Student: The target is a DUF488 domain-containing protein from a marine sediment metagenome.

Target sequence: MILEGYFAKINDYTEDELKLCVASSYPFFVKKGRMTHFPSLAPSEELLRGYKAGEVTWEQYTDKFTDEMRRWMSKQSLKWLKQRDKVGDMIRLLCYERADDRKCHRFLLLDILNSMEDE

Starting minibinder: WLRRFIRRELADFSSEAVRFFRQKFRRVQRALNGGGNPDDPDLDDPDDVDFVAWLRSNGIRTARDQARFFGAFSRAFRRLLRRRRRLRRLLRRL

Predicted complex (target, then binder):
């Protein structure tokens, strides 16, 4: 099962989960070792900056982020996650944004994984 | 820098796992230096082994250990791309 969350709530999640940091940088306030850093699943700095500056819409961000996840390392990371989901492992994808409106790439990652075909 | 990175990130992995990491990283590095596109989901590598299948078959069995190995590779790959981008900017200034 692939789950989502954000860094500020990390102490509320169970210890049984494997926790992945899917942000570009590992947060200084989370002890090293609590998460495994997967920057290949983070948006590019340019894309995130453009979105936060209002230069791209959420719809444009969604399309561009989905294209970025087609990159070789990102694709390999998603294939690995899909396989872990298939065998029932509990993995949580964590980023900075609380995202009450669900406008965060961690939800886009879940959508991508759910759309992938098993091989 | 790669040797130090591996020693830091994969200290408790077997010598076979470390050798594979280095060999696979060198193949990817060579593909990119030969004009390979990092945006290509199937970087052209005629000897390429399914990275995920290799992890499973070669004793990296737990999801935690696979994540550590794969995460380390993801971070090393990002560093390679950042160095490549920096070098391209420098060469354009000449």
């Amino acid at each position: 099962m692939i789950l989502e969350g954000y860094f500020a709530k990390i102490n509320d999640y169970t210890e049984d989960e494997l926790k992945l940091c899917v942000a570009s940088s590992y947060p200084f306030f989370v002890k090293k070792g609590r998460m495994t850093h997967f920057p290949s699943l983070a948006p590019s700095e340019e894309l995130l900056r453009g979105y936060k500056a209002g230069e791209v819409t959420w719809e444009q961000y969604t399309d561009k982020f989905t294209d970025e996840m087609r990159r070789w390392m990102s694709k390999q990371s998603l294939k690995w996650l899909k396989q872990r989901d298939k065998v029932g492992d509990m993995i949580r994808l964590l980023c900075y944004e609380r995202a009450d409106d669900r406008k965060c790439h961690r939800f886009l990652l879940l959508d991508i994984l759910n759309s992938m075909e098993d091989e | 820098w790669l040797r130090r990175f591996i020693r830091r990130e994969l200290a408790d992995f077997s010598s076979e796992a470390v050798r594979f990491f280095r060999q696979k990283f060198r193949r990817v590095q060579r593909a990119l230096n030969g004009g390979g596109n990092p945006d290509d989901p199937d970087l052209d590598d005629p000897d390429d082994v399914d990275f995920v299948a290799w992890l499973r078959s070669n004793g990296i069995r737990t999801a935690r250990d696979q994540a550590r190995f794969f995460g380390a590779f993801s971070r090393a790959f990002r560093r390679l791309l950042r160095r490549r981008r920096r070098l391209r900017r420098l060469l354009r200034r000449l």

Tutor: Every structure and binding outcome here is computed, not measured.

Student: The first trial makes D40P, Q66N and F77M. Binder loop residue Asp40 grazes target Arg70 and Trp72. In helix 4, Gln66 hydrogen-bonds to target Trp80, and Phe77 rests on target Trp72 and Met73. What happens?

Tutor: Computed binding drops sharply, with no reliable pose. Shorter Asn66 may fall short of target Trp80, but any replacement could be responsible. The start remains the parent.

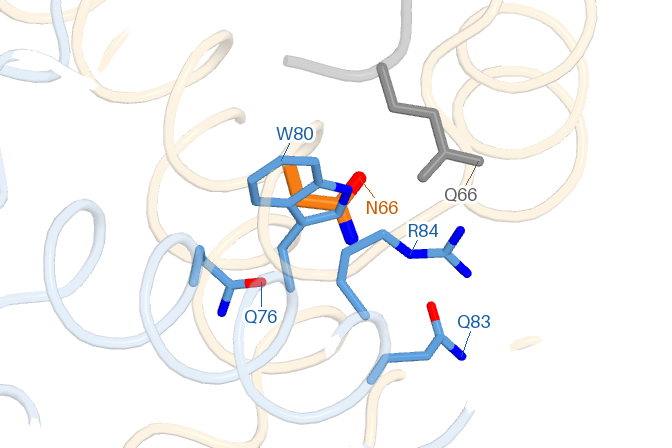
Q66N overlaid on the parent's pose near target Trp80, with the old side chain gray, the new orange and target residues blue. In every panel, a dashed line is a polar contact in that particular model; a bond that most other predictions lack is treated as absent in the text.

Student: What about P38F, F51K and S74R? The backbone of loop Pro38 hydrogen-bonds to target Trp72, Phe51 in helix 3 brushes target Met73 and Gln76, and Ser74 in helix 4 hydrogen-bonds to target Ser40.

Tutor: These are expected to hurt badly, again leaving no trustworthy pose. Burying arginine's charge at 74 could be costly.

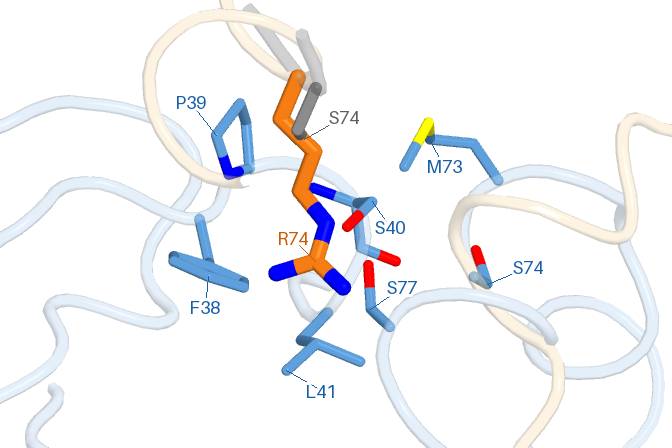
S74R overlaid on the parent's pose near target Phe38, Ser40 and Met73.

Student: And P46L, S74A and L94Q? Ser74 bonds to target Ser40, while loop Pro46 and terminal Leu94 have no lasting contacts.

Tutor: The modelled interface improves, and this becomes the parent. Leu46 reaches target Trp72, Ala74 meets target Met73, and binder Arg78 adds a hydrogen bond to target Ser24. Gln94 stays clear. Nonpolar packing may outweigh the lost serine bonds, though credit cannot be divided.

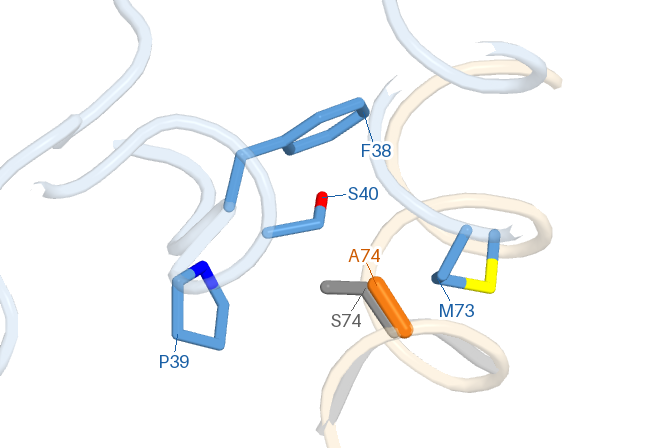
S74A beside target Phe38, Pro39, Ser40 and Met73.

Student: Next come V28Y, L43Y and A67I. Val28 in helix 2 and loop Leu43 touch target Trp72; Ala67 in helix 4 nestles against target Leu18, Thr36, Phe38 and Trp80.

Tutor: That variant is predicted to bind far more weakly. Tyr28 keeps target Trp72, but Tyr43 and binder Phe73 lose it. Ile67 trades target Leu18 for Leu20. The added bulk may disturb the fit.

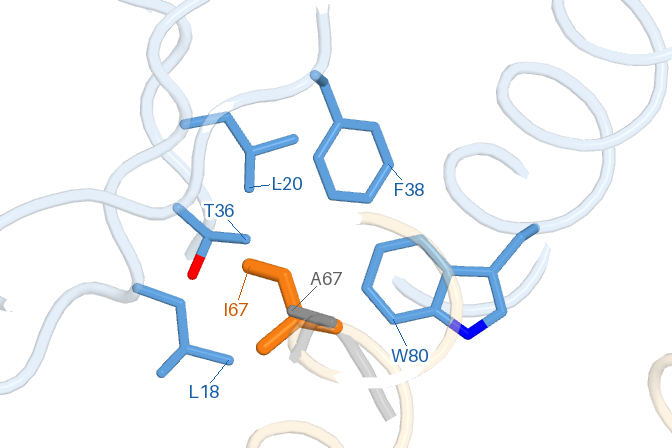
A67I among target Leu18, Leu20, Thr36, Phe38 and Trp80.

Student: How do F51S and A74L fare? Phe51 now has no steady partner, and Ala74 touches target Met73.

Tutor: Computed binding holds level, so the parent stays. Leu74 adds target Phe38 and binder Asp45 pairs with target Lys75, while binder Gln66 loses target Trp80. Gains and losses may cancel.

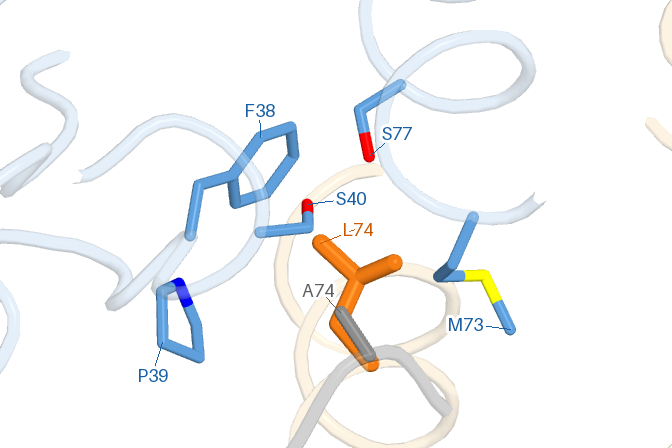
A74L near target Phe38, Ser40 and Met73.

Student: Suppose A74M comes with G71F? Beside Ala74's contact with target Met73, Gly71 in helix 4 skims target Thr36, His37 and Phe38.

Tutor: The modelled interface deteriorates greatly. Phe71 lands on target His37 and Pro39, Met74 adds target Phe38 and Ser40, and binder Arg75 loses target His37. Since leucine was tolerated at 74, crowding by the new ring seems likelier.

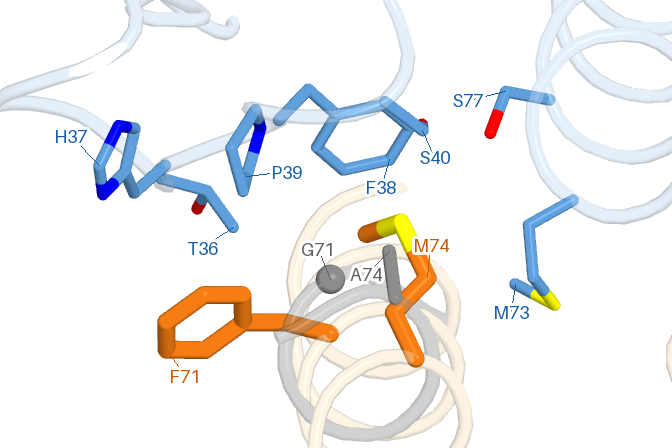
A74M and G71F near target His37, Phe38, Pro39 and Met73.

Student: What of L46I and F73L? Loop Leu46 touches target Trp72, and Phe73 in helix 4 touches target Trp72 and Met73.

Tutor: They are expected to hurt. Both positions lose target Trp72, although Leu73 keeps target Met73. Exposing that broad indole ring probably costs hydrophobic packing.

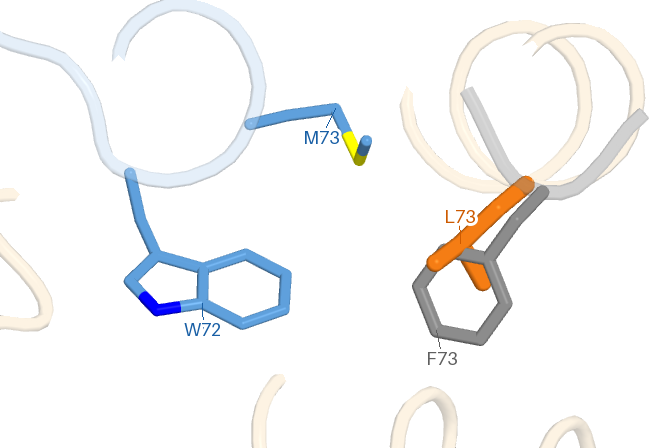
F73L beside target Trp72 and Met73.

Student: Then D39P and A63K? Loop Asp39 has no steady contact here; Ala63 in helix 4 lies just within reach of target Leu18, Trp80, Arg84 and Asp89.

Tutor: Computed binding goes down. Lys63 meets target Leu18 and Asp89 without a salt bridge, and Pro39 finds no partner. The contacts don't explain the decline.

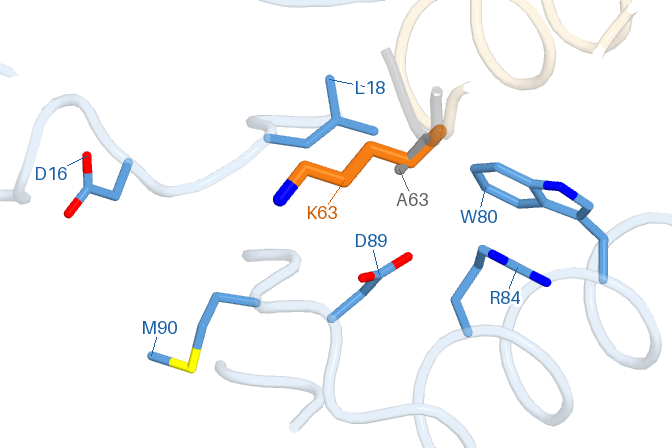
A63K near target Leu18, Arg84 and Asp89.

Student: Consider L46A, A67L and R68I. Leu46 covers target Trp72, Ala67 faces target Leu18, Thr36, Phe38 and Trp80, and neighboring Arg68 grazes target Thr36.

Tutor: Predicted binding is essentially unchanged, and the parent stands. Ala46 and Ile68 lack steady contacts, while Leu67 adds target Leu20. Position 67 can evidently take some bulk, and Leu46's contact looks expendable here, pointing toward F73L in the earlier decline.

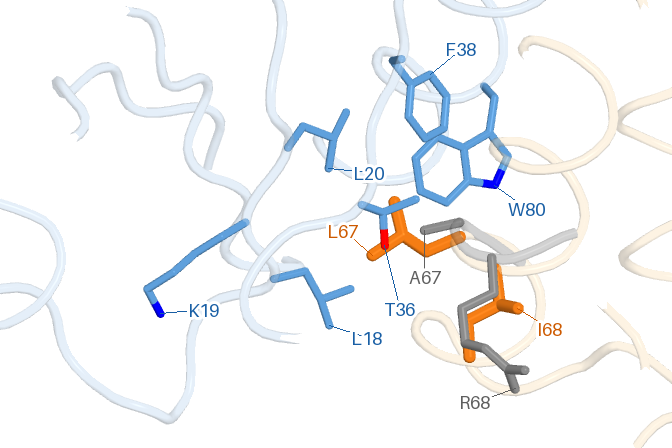
A67L and R68I near target Leu18, Leu20, Thr36 and Trp80.

Student: In helix 3, what do L55F and R56M do? Leu55 hardly reaches target Trp80, and Arg56 leans on target Gln83.

Tutor: The modelled interface is no better or worse, so neither is kept. Phe55 settles against target Trp80 while Met56 lets go of target Gln83, perhaps an even exchange.

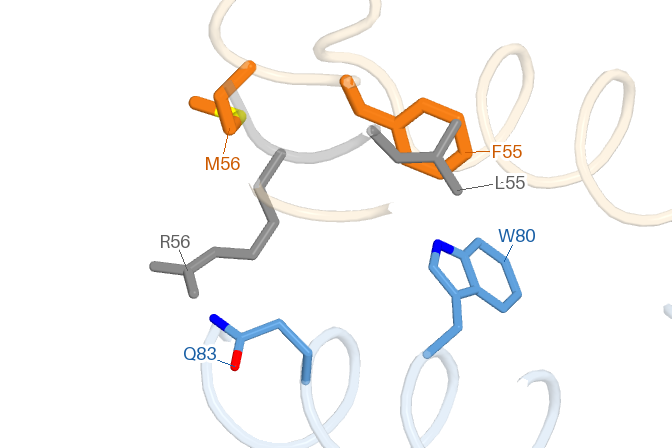
L55F and R56M beside target Trp80 and Gln83.

Student: And R68Q, R78K and R82I in helix 4? Arg68 brushes target Thr36, Arg78 hydrogen-bonds to target Ser24 and touches target Pro39, and Arg82 forms a salt bridge with target Glu45.

Tutor: Computed binding stays about the same, as does the parent. Gln68 still brushes target Thr36, and Lys78 keeps target Pro39 and the bond to target Ser24's backbone. Ile82 loses the salt bridge, which therefore seems dispensable.

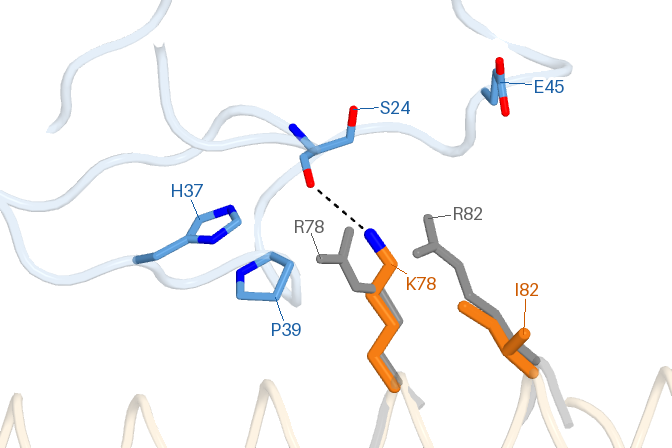
R78K and R82I near target Ser24, Pro39 and Glu45.

Student: What follows from Q66M, R75Y and R82K? Gln66 bonds to target Trp80 and Arg82 to target Glu45. Arg75, also in helix 4, hydrogen-bonds to target His37's backbone and touches target Pro39.

Tutor: They are expected to hurt severely, and no dependable pose emerges. Since 82 tolerated isoleucine, suspicion falls on methionine's lack of an amide or tyrosine's rigid bulk.

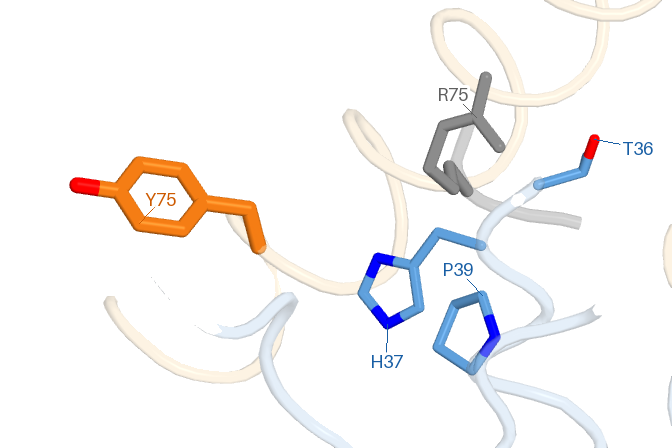
R75Y overlaid on the parent's pose near target Thr36, His37 and Pro39.

Student: Take D40S, A67V and F77M. Asp40 skims target Trp72, Ala67 meets target Leu18, Thr36, Phe38 and Trp80, and Phe77 covers target Trp72 and Met73.

Tutor: This design is predicted to bind much more weakly. Ser40 and Met77 keep the old contacts, but Val67 loses target Leu18 and Phe38. Valine and isoleucine, unlike leucine, branch next to the backbone, which may suit this helical site poorly.

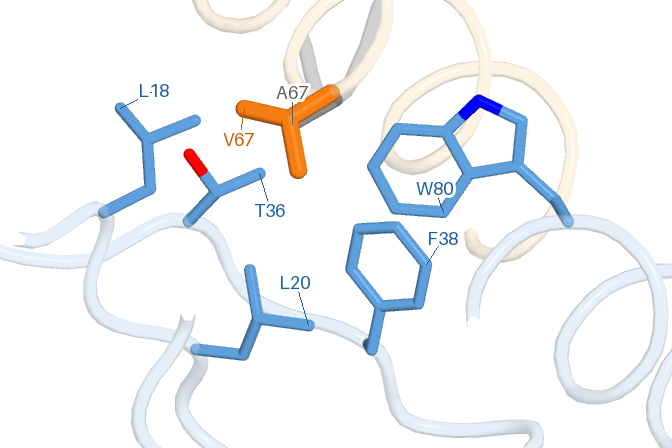
A67V near target Leu18, Thr36, Phe38 and Trp80.

Student: How about A67S, at that same site, with R75K? Arg75 holds target His37 and Pro39.

Tutor: Computed binding scarcely moves, and the parent remains. Ser67 keeps alanine's contacts and hydrogen-bonds to target Thr36. Lys75 packs like arginine but loses the backbone bond, possibly offsetting that gain.

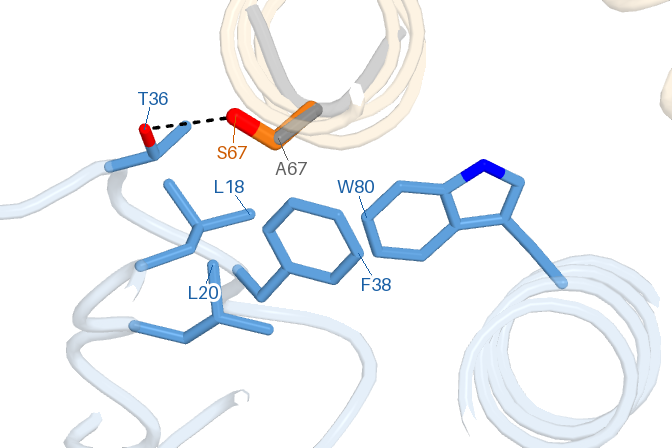
A67S beside target Leu18, Thr36, Phe38 and Trp80.

Student: Now A74S and R78Q? Ala74 touches target Met73; Arg78 engages target Ser24 and Pro39.

Tutor: The modelled interface deteriorates. Ser74 regains its bonds to target Ser40, but Gln78 keeps only target Pro39. Glutamine may be too short to reach target Ser24, or serine may be costly to bury.

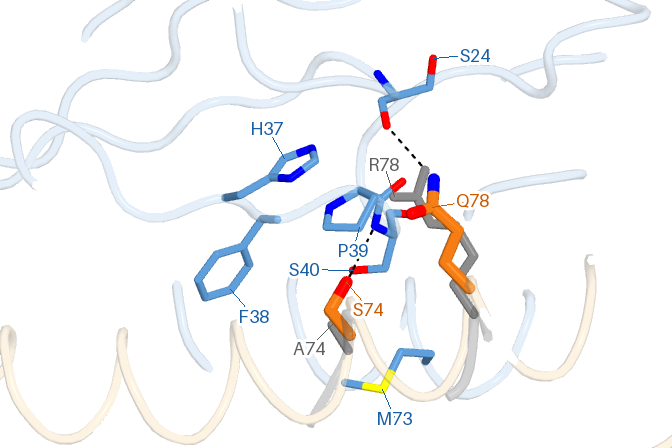
A74S and R78Q near target Ser24, Pro39, Ser40 and Met73.

Student: What about L43M, F70Q and A74F? Leu43 touches target Trp72 and Ala74 target Met73. Phe70, in helix 4, spans target Phe38, Met73, Gln76, Ser77 and Trp80.

Tutor: Computed binding falls. Met43 keeps its contact and Phe74 spreads across target Phe38 to Ser40, but Gln70 retains only target Phe38 and Trp80. A polar amide probably suits this hydrophobic patch poorly, and Phe74 may crowd it.

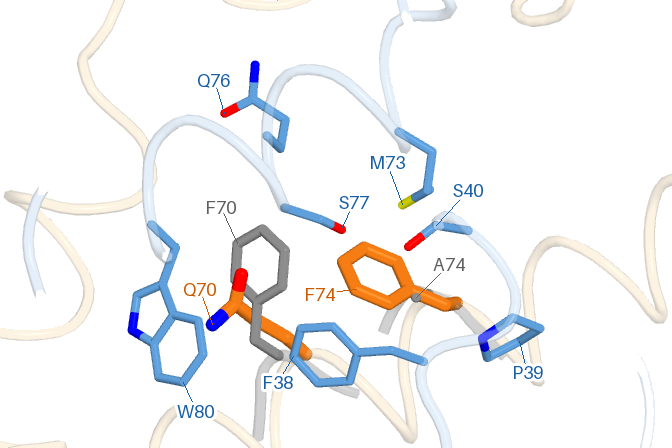
F70Q and A74F among target Phe38, Met73, Ser77 and Trp80.

Student: And R64S, R68F and F77M, all in helix 4? Arg64 rests on target Leu18, Arg68 grazes target Thr36, and Phe77 contacts target Trp72 and Met73.

Tutor: These are expected to hurt. Ser64 and Phe68 only brush their old partners, and Met77 loses target Trp72. Every variant with F77M fares worse, suggesting the ring matters, though it never changes alone.

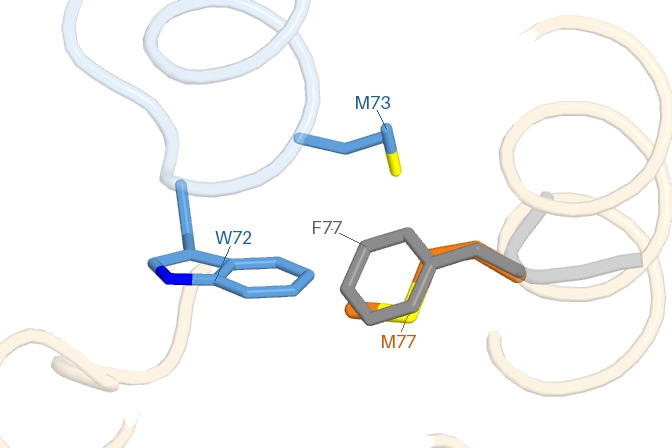
F77M beside target Trp72 and Met73.

Student: What do D40E and F70L bring? Asp40 skims target Trp72, and Phe70 spans target Phe38, Met73, Gln76, Ser77 and Trp80.

Tutor: This variant is predicted to bind more tightly and becomes the parent. Longer Glu40 lies against target Arg71 and hydrogen-bonds to target Trp72's backbone. Leu70 keeps the hydrophobic partners while leaving polar target Gln76 and Ser77. Extra reach, a neater fit or both could explain it.

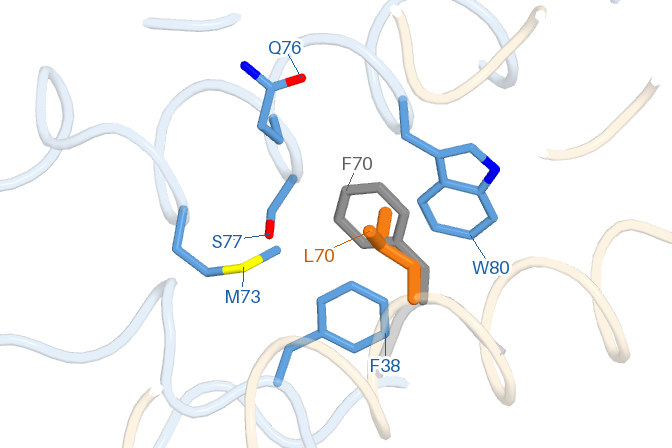
F70L among target Phe38, Met73, Gln76, Ser77 and Trp80.

Student: What happens with K24N in helix 2 and D65A in helix 4? Neither old residue steadily touches the target.

Tutor: Computed binding goes down. Neither replacement makes a lasting contact, and binder Leu46 and Val49 even gain interactions with target Trp72, so the contacts leave this unexplained.

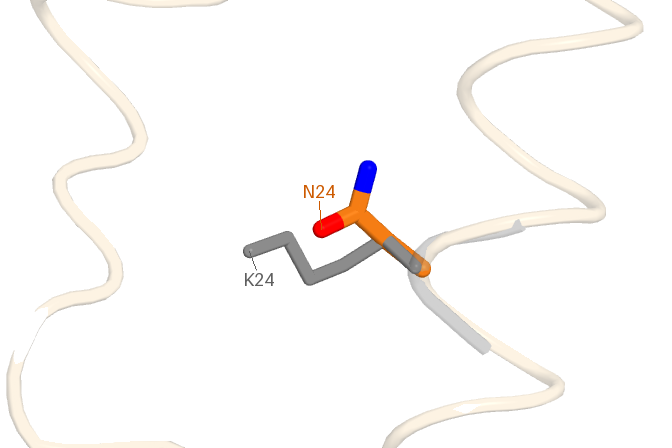
K24N, with no target residue close enough to show.

Student: Which design is best overall?

Tutor: The one carrying P46L, S74A, L94Q, D40E and F70L. It has a confidently modelled interface and is predicted to bind far more tightly than the start.

Final sequence: WLRRFIRRELADFSSEAVRFFRQKFRRVQRALNGGGNPDEPDLDDLDDVDFVAWLRSNGIRTARDQARFLGAFARAFRRLLRRRRRLRRLLRRQ

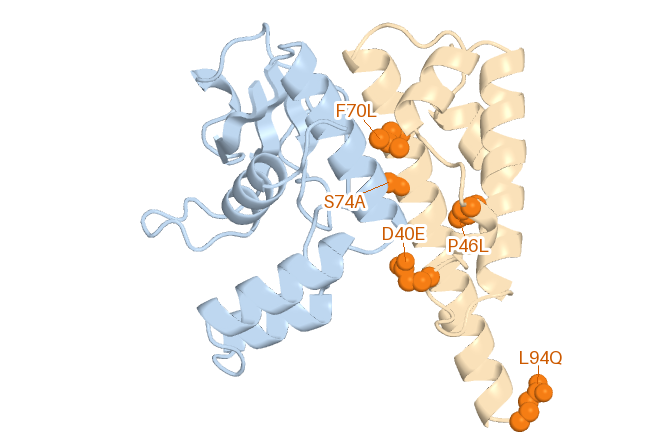
The final complex, with the target pale blue, the binder pale orange and side chains differing from the start as orange spheres.

Student: So what does this target want?

Tutor: The predictions favor hydrophobic cover from helix 4 over target Phe38, Trp72, Met73 and Trp80: leucine at binder position 70, phenylalanine at 73 and 77, and alanine at 67 and 74. Serine or leucine is tolerated at 67, and leucine at 74. Binder Val28, Leu43 and Leu46 surround target Trp72, with Glu40 reaching its backbone.

At the edges, they favor keeping binder Gln66 against target Trp80, and long, positively charged side chains at 75 and 78 toward target His37 and Ser24. Binder positions 68 and 82 look permissive.

Because replacements come in groups, the cautions are inferences: avoid valine or isoleucine at 67, a polar residue at 70, a large ring at 71 or 75, arginine at 74, and loss of the rings at 73 and 77.